The target is a YkuS family protein from Alkaliphilus.

Target sequence: MKKKVVVENTLEDVKNYYTKHGYNVNSLYFNDNINDINLDEYDAIVVNSINNLNIASNVKDSGKVVEAMGLAPHQVFEKMHERTRR

Starting minibinder: SRAEREDRVVKQLSRLIDAQEKQVKEQLAIDVGEKKKKKKKAILRQRVGLIQNTVREQHREYGGSKRLKKLLKKLKRIGKLIQ

Folding the sequences together gives this model.
Amino acid sequence: MKKKVVVENTLEDVKNYYTKHGYNVNSLYFNDNINDINLDEYDAIVVNSINNLNIASNVKDSGKVVEAMGLAPHQVFEKMHERTRR
Amino acid sequence: SRAEREDRVVKQLSRLIDAQEKQVKEQLAIDVGEKKKKKKKAILRQRVGLIQNTVREQHREYGGSKRLKKLLKKLKRIGKLIQ
């Protein structure tokens, strides 16, 4: 199982945290379309807030979107794992 | 704490706004035809508007934070670049 995440580019502390924990981290830039992401390829898509992006319903309903607003990197990481726990 | 969360929100939004400002300036500096320029401006205005809504929401949540109000003023100035 690959450890891969997409992280909005401005979340440098989150990207660093995931890299230190063995994840392959891809940046989401302003010119990228979050709705083009292959959802099956990634464990999570980390964004500042859902409200500042145009996110399609299928992406929102995937359970893979994690909002980082107000959260420290370890809290973002914990939030991702709570969603994927068995 | 609430204060730590507010500080983190302000910093996260500030970085987002700074990156958005950079993108606006870079995109507007690219010489394209008038039709494409109008379409590009519409897209940029929509992105700025979404960020404004997010900042307004956080400003309401954190009791009218002066720091968040300052970010709203910066977004207004960025919006004028797109006119």
């Amino acid at each position: 199982m690959k450890k891969k995440v997409v992280v909005e580019n401005t979340l440098e502390d989150v990207k660093n945290y995931y890299t230190k924990h063995g994840y392959n981290v891809n940046s989401l830039y302003f010119n990228d379309n979050i709705n083009d992401i292959n959802l099956d390829e990634y464990d999570a898509i980390v964004v500042n807030s859902i409200n500042n992006l145009n996110i399609a319903s299928n992406v929102k309903d995937s359970g893979k979107v994690v909002e980082a607003m107000g959260l420290a990197p370890h809290q973002v990481f914990e939030k991702m794992h709570e969603r994927t726990r068995r | 704490s609430r204060a730590e969360r507010e500080d983190r929100v302000v910093k996260q939004l500030s970085r987002l706004i700074d990156a958005q400002e950079k993108q606006v300036k870079e995109q507007l500096a690219i010489d394209v035809g008038e039709k494409k320029k109008k379409k590009k401006k519409a897209i940029l205005r929509q992105r700025v508007g979404l960020i404004q809504n997010t900042v307004r929401e956080q400003h309401r949540e954190y009791g009218g934070s002066k720091r968040l109000k300052k970010l709203l003023k910066k977004l207004k100035r960025i919006g004028k670049l797109i006119q």

All structures and outcomes here are computed rather than measured, with each effect judged by comparing predicted interfaces.

## Mutant 1

What does R8V + R47N do to the starting design? Predicted affinity decreases. Binder Arg8 lies against target Gly70, Leu71 and Ala72, whereas valine reaches only Gly70. Binder Arg47 hydrogen-bonds to the backbone of target Phe30, which asparagine only grazes. Either loss of reach could be responsible.

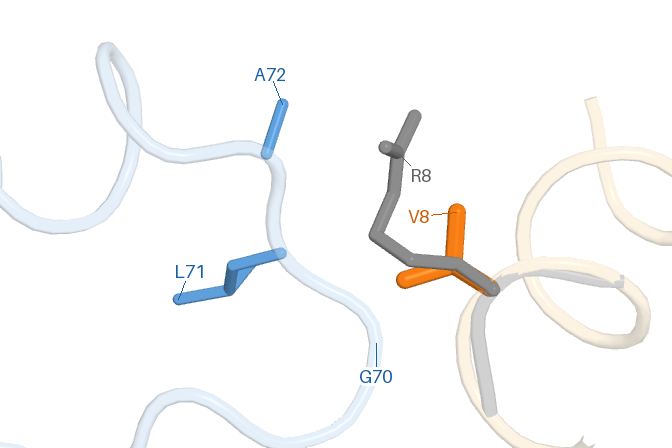
R8V beside target Gly70, Leu71 and Ala72, with the old side chain gray, the new one orange and target residues blue. Dashes in these pictures mark polar contacts in a single prediction; some don't hold up in repeat predictions, and the text doesn't count them.

## Mutant 2

How does L13P + Q23F fare? It underperforms badly in silico, with no reliable docked structure. Binder Leu13 normally rests on target Met69, and Gln23 meets target Phe30 and Asn31. Proline may distort the first helix, though both swaps remain suspects.

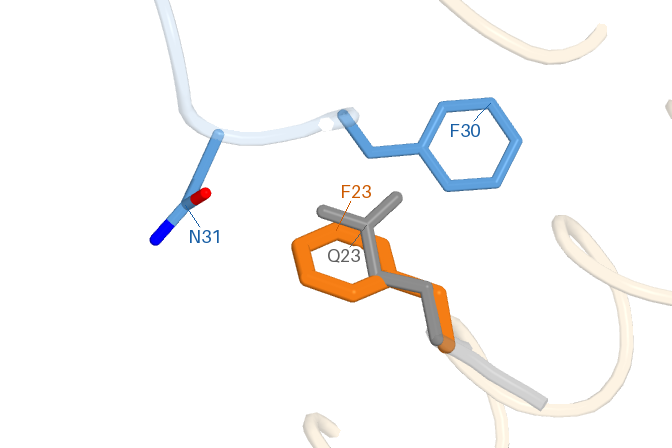
Q23F near target Phe30 and Asn31.

## Mutant 3

What follows from R15A + L50I? Predicted affinity decreases. Binder position 15 only brushes target Thr10 either way. Leu50 covers target Asn52 and Leu53, but isoleucine, branching nearer the backbone, keeps only Asn52. Binder Leu16 and Ala19 also leave target Phe30, and new contacts elsewhere apparently fail to compensate.

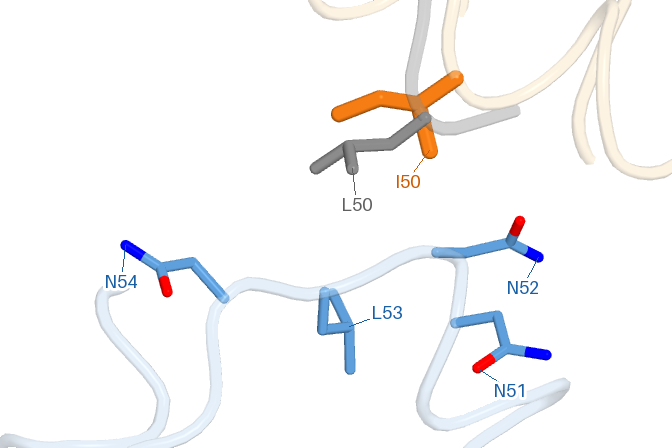
L50I beside target residues Asn51 to Asn54.

## Mutant 4

What is the effect of Q12P + Q46H? Predicted affinity drops sharply, and the binder's placement becomes uncertain. Binder Gln46 has little contact to lose, but Gln12 hydrogen-bonds to the backbone of target Ala68 and Gly70. Proline cannot donate those bonds, making it the likelier cause.

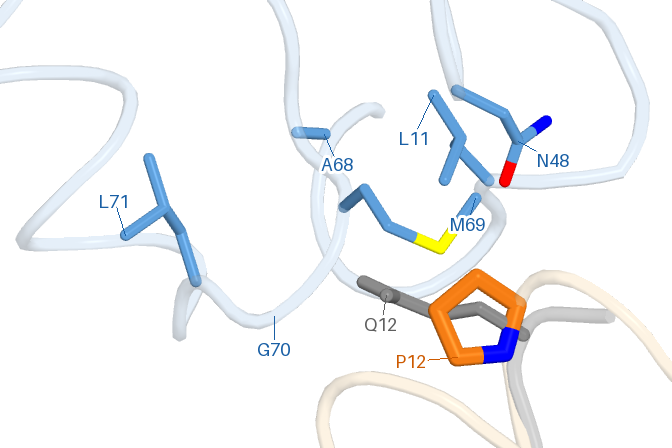
Q12P laid onto the earlier pose, near target Asn48 and Ala68 to Leu71.

## Mutant 5

How does R5T + R8F compare? It greatly underperforms the starting design in silico and finds no dependable pose. Both binder arginines lie against target Gly70. A short threonine and a rigid ring may be unable to follow this loop as long, flexible side chains do.

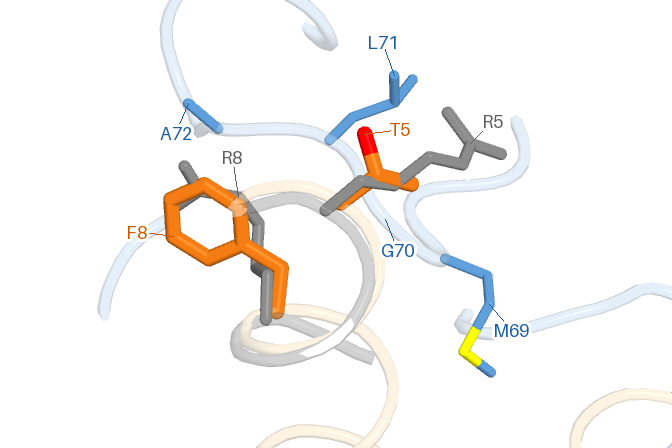
R5T + R8F laid onto the earlier pose, beside target Met69 to Ala72.

## Mutant 6

What about R15Y + Q23F? Predicted affinity is essentially unchanged. Binder Tyr15 settles against target Thr10 and Glu12, while Phe23 touches target Phe30 and Asn31 without glutamine's hydrogen bond. Since Q23F is tolerated here, L13P probably caused mutant 2's collapse.

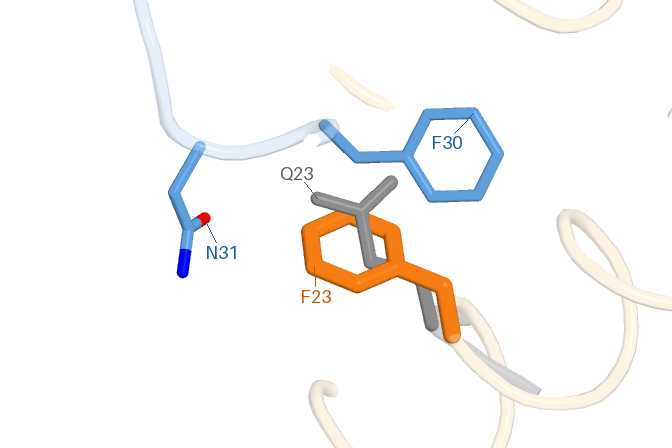
Q23F next to target Phe30 and Asn31.

## Mutant 7

What does Q20L + R47Q do? Predicted affinity increases, and this mutant becomes the current lead. Binder Leu20 offers target Phe30 a greasy partner in place of an amide, and Gln47 preserves arginine's hydrogen bond to that residue's backbone. Binder Ile51 joins in against target Phe30 and Asn52, and Gln46 bonds to target Asn54, though Glu57 releases target Asn51. Better burial of the ring plausibly explains the gain, but neither swap is tested alone.

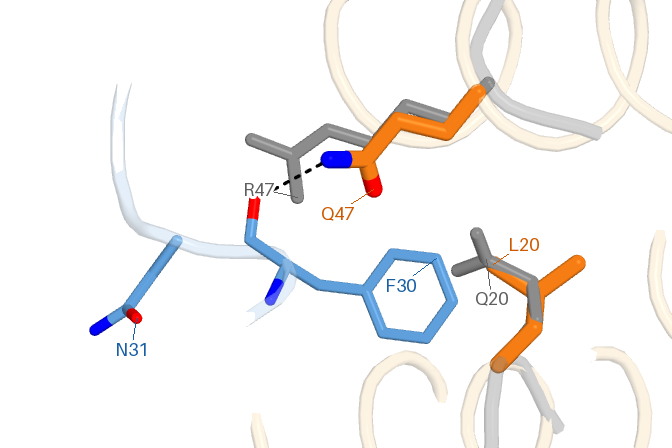
Q20L + R47Q around target Phe30 and Asn31.

## Mutant 8

How does V9L + L16T fare against the current lead? It underperforms in silico. Binder Val9 sits on target Met69, which leucine, though larger, scarcely contacts. Thr16 trades leucine's contact with target Phe30 for a hydrogen bond to target Asn48, which seems too little to repay the lost nonpolar packing.

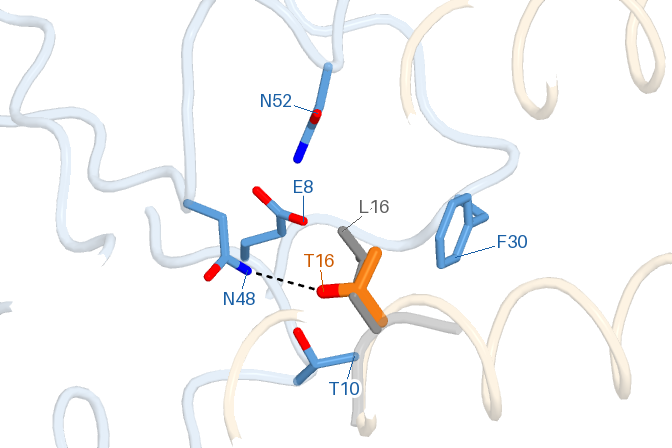
L16T among target Glu8, Thr10, Phe30, Asn48 and Asn52.

## Mutant 9

What happens with R8E + Q12D? Predicted affinity falls steeply, and no trustworthy complex emerges. In the current lead, binder Gln12 bonds to the backbone of target Ala68, Gly70 and Leu71, with Arg8 alongside. Aspartate is shorter and cannot donate to backbone carbonyls, while glutamate may be repelled by target Asp13.

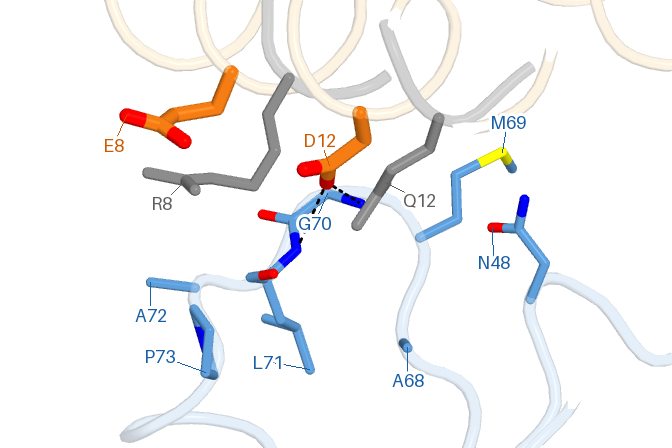
R8E + Q12D beside target Asn48 and Ala68 to Pro73.

## Mutant 10

Where does Q23H + S65D land? It outperforms the current lead in silico and replaces it, carrying Q20L + R47Q forward. Binder His23 touches target Phe30 as glutamine did, and Leu16 gains contact with target Asn48. Position 65, in a binder loop, has no lasting target contact either way. Histidine's ring may suit Phe30, but the contacts leave the gain largely unexplained.

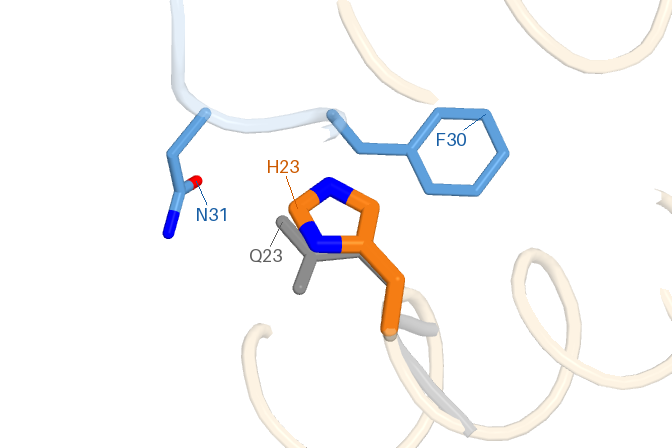
Q23H beside target Phe30 and Asn31.

## Mutant 11

What comes of L16F + Q47I? Predicted affinity decreases substantially. Binder Phe16 stays on target Phe30 but exchanges target Asn48 for Asn52. Ile47 touches Phe30 without glutamine's bond to its backbone. As in mutant 1, losing that polar partner may be costly, although the bulkier Phe16 could contribute.

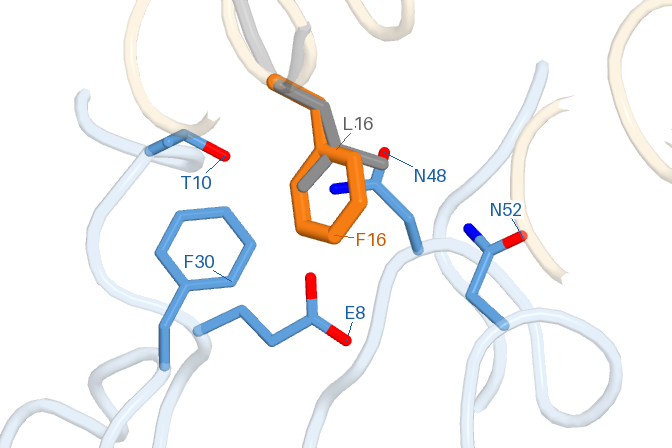
L16F among target Glu8, Thr10, Phe30, Asn48 and Asn52.

## Mutant 12

What does E34K + Y62F change? Predicted affinity holds level, and the current lead stays. Neither binder position engages the target consistently, before or after, which probably explains why reversing a charge and removing a hydroxyl matter so little.

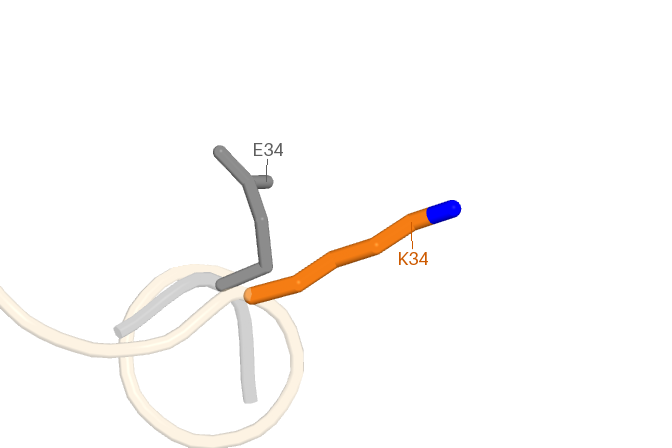
E34K, with no target residue close enough to draw.

## Mutant 13

How does L16Y + A19Y perform? It roughly matches the current lead in silico and is not kept. Binder Tyr16 retains target Phe30 and Asn48, adds Thr10 and Asn52, and hydrogen-bonds to Glu8. Tyr19 covers target Thr10 and Phe30, which alanine only skims. Binder Ile51 loses Phe30, however, so the rings may partly displace existing packing.

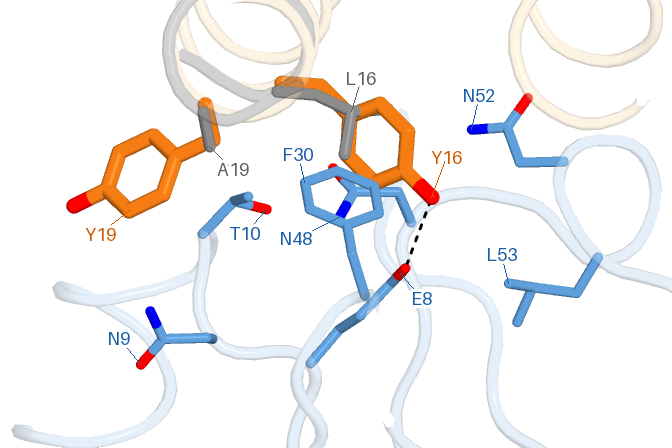
L16Y + A19Y near target Glu8, Thr10, Phe30, Asn48 and Asn52.

## Mutant 14

What results from L20K + L50K? Predicted affinity stays about the same, leaving the current lead in place. Binder Lys20 still meets target Phe30, and Lys50 still spans target Asn52 and Leu53, presumably using their hydrocarbon stems. Binder Gln47 loses its backbone bond without evident penalty, so that bond is not always essential.

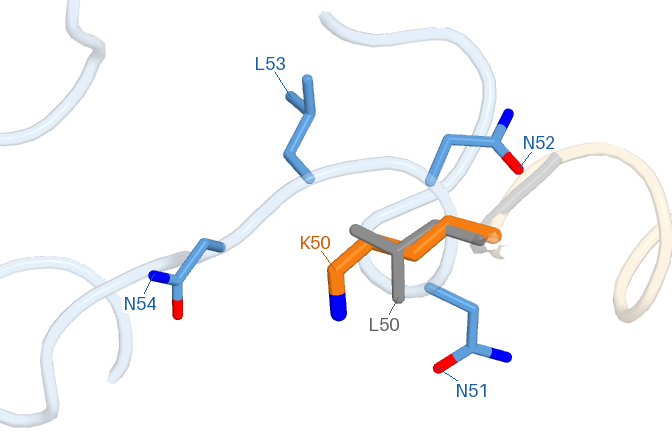
L50K beside target residues Asn51 to Asn54.

## Mutant 15

And R15P + Q46V? The mutant ties with the current lead in silico and is set aside. Binder position 15 still brushes target Thr10, and Val46 gives up only a faint contact with target Asn54. Proline's tolerance here suggests that the damage at positions 12 and 13 involves their interface roles as well as helix shape.

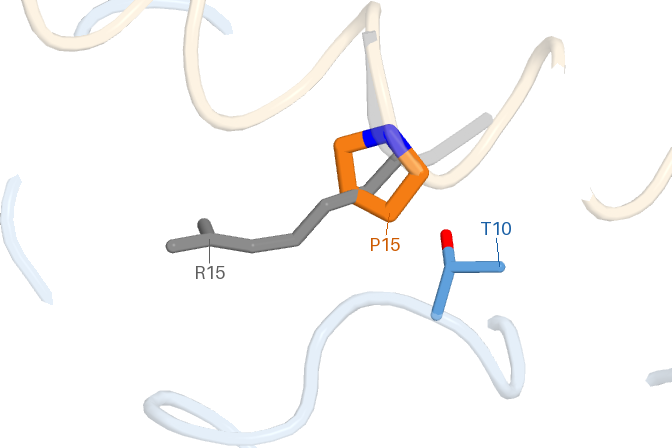
R15P near target Thr10.

## Mutant 16

What does R8V + L16Y do? Predicted affinity barely moves, so the current lead remains. Binder Val8 keeps target Gly70 but loses Leu71, Ala72 and arginine's salt bridge to Asp13. Tyr16 adds target Asn52 to leucine's contacts. Tyrosine may offset the loss, or Arg8 may be dispensable, which would implicate R47N in mutant 1. This second tolerated ring at 16 also points toward Q47I in mutant 11.

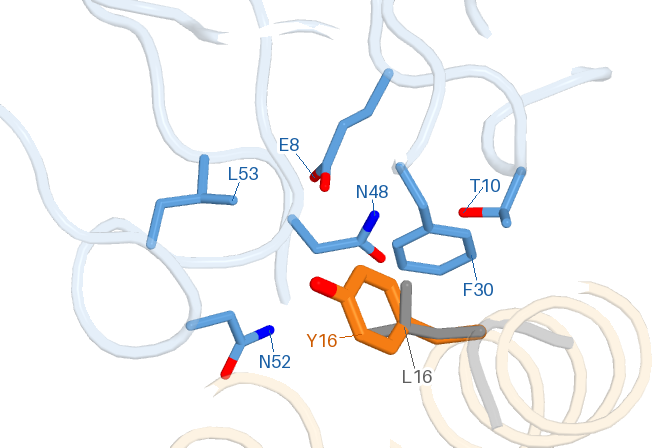
L16Y near target Glu8, Thr10, Phe30, Asn48, Asn52 and Leu53.

## Mutant 17

How does H23N + L50F fare? It underperforms the current lead in silico. Binder Asn23 keeps target Phe30 and bonds to Asn31, while Phe50 extends from target Asn52 and Leu53 to Asn54. Yet binder Thr54 and Gln58 both leave target Met69, hinting that the second helix shifts to accommodate the ring.

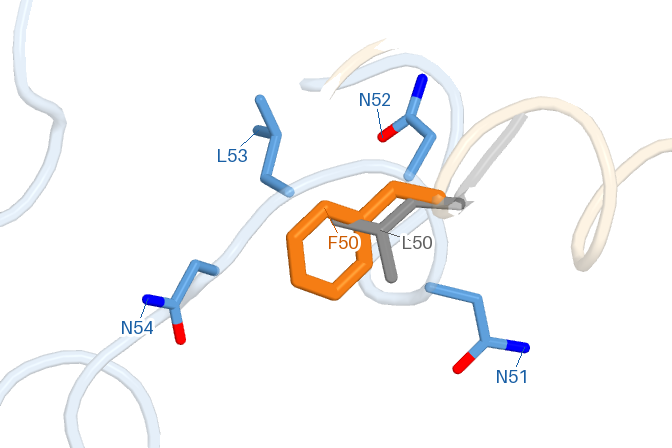
L50F beside target residues Asn51 to Asn54.

## What the target wants

The best design is mutant 10, which carries Q20L + Q23H + R47Q + S65D and far outperforms the starting design in silico.

Final sequence: SRAEREDRVVKQLSRLIDALEKHVKEQLAIDVGEKKKKKKKAILRQQVGLIQNTVREQHREYGGDKRLKKLLKKLKRIGKLIQ

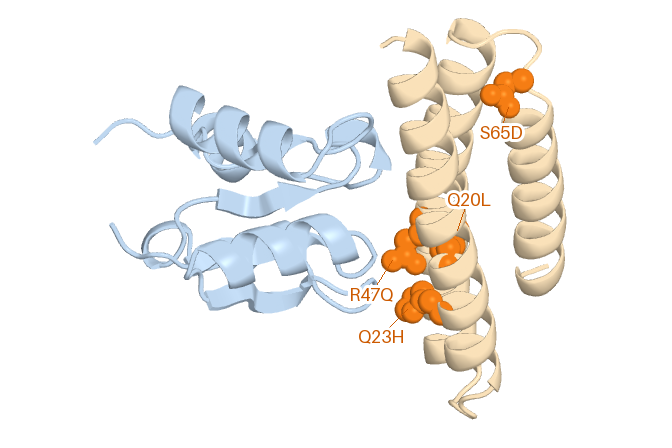
The final complex, with the target pale blue, the binder pale orange and the changed side chains as orange spheres.

The predictions favor covering two target patches. Around target Phe30, binder Leu16, Leu20, His23 and Ile51 supply packing, while Gln47 offers a hydrogen-bond donor long enough to reach the backbone. Tyrosine at 16 and lysine at 20 are tolerated in the pairs tried. Along the target's Ala68 to Ala72 loop, the predictions favor glutamine at binder position 12 for backbone bonds, with nonpolar Val9 and Leu13 on target Met69, supported by Thr54 and Gln58. Binder Arg5 and Arg8 flank this loop, though valine can serve at 8 alongside Tyr16. Near target Asn52 and Leu53, leucine or lysine suits binder position 50.

The swaps to avoid, each seen only as half of a pair, include proline at binder positions 12 or 13, acids at 8 and 12, phenylalanine at 8 or 50, threonine at 16, isoleucine at 47 or 50, and asparagine at 47. Extra contacts alone do not reliably raise predicted affinity, particularly when they come at the expense of packing on target Phe30 or Met69.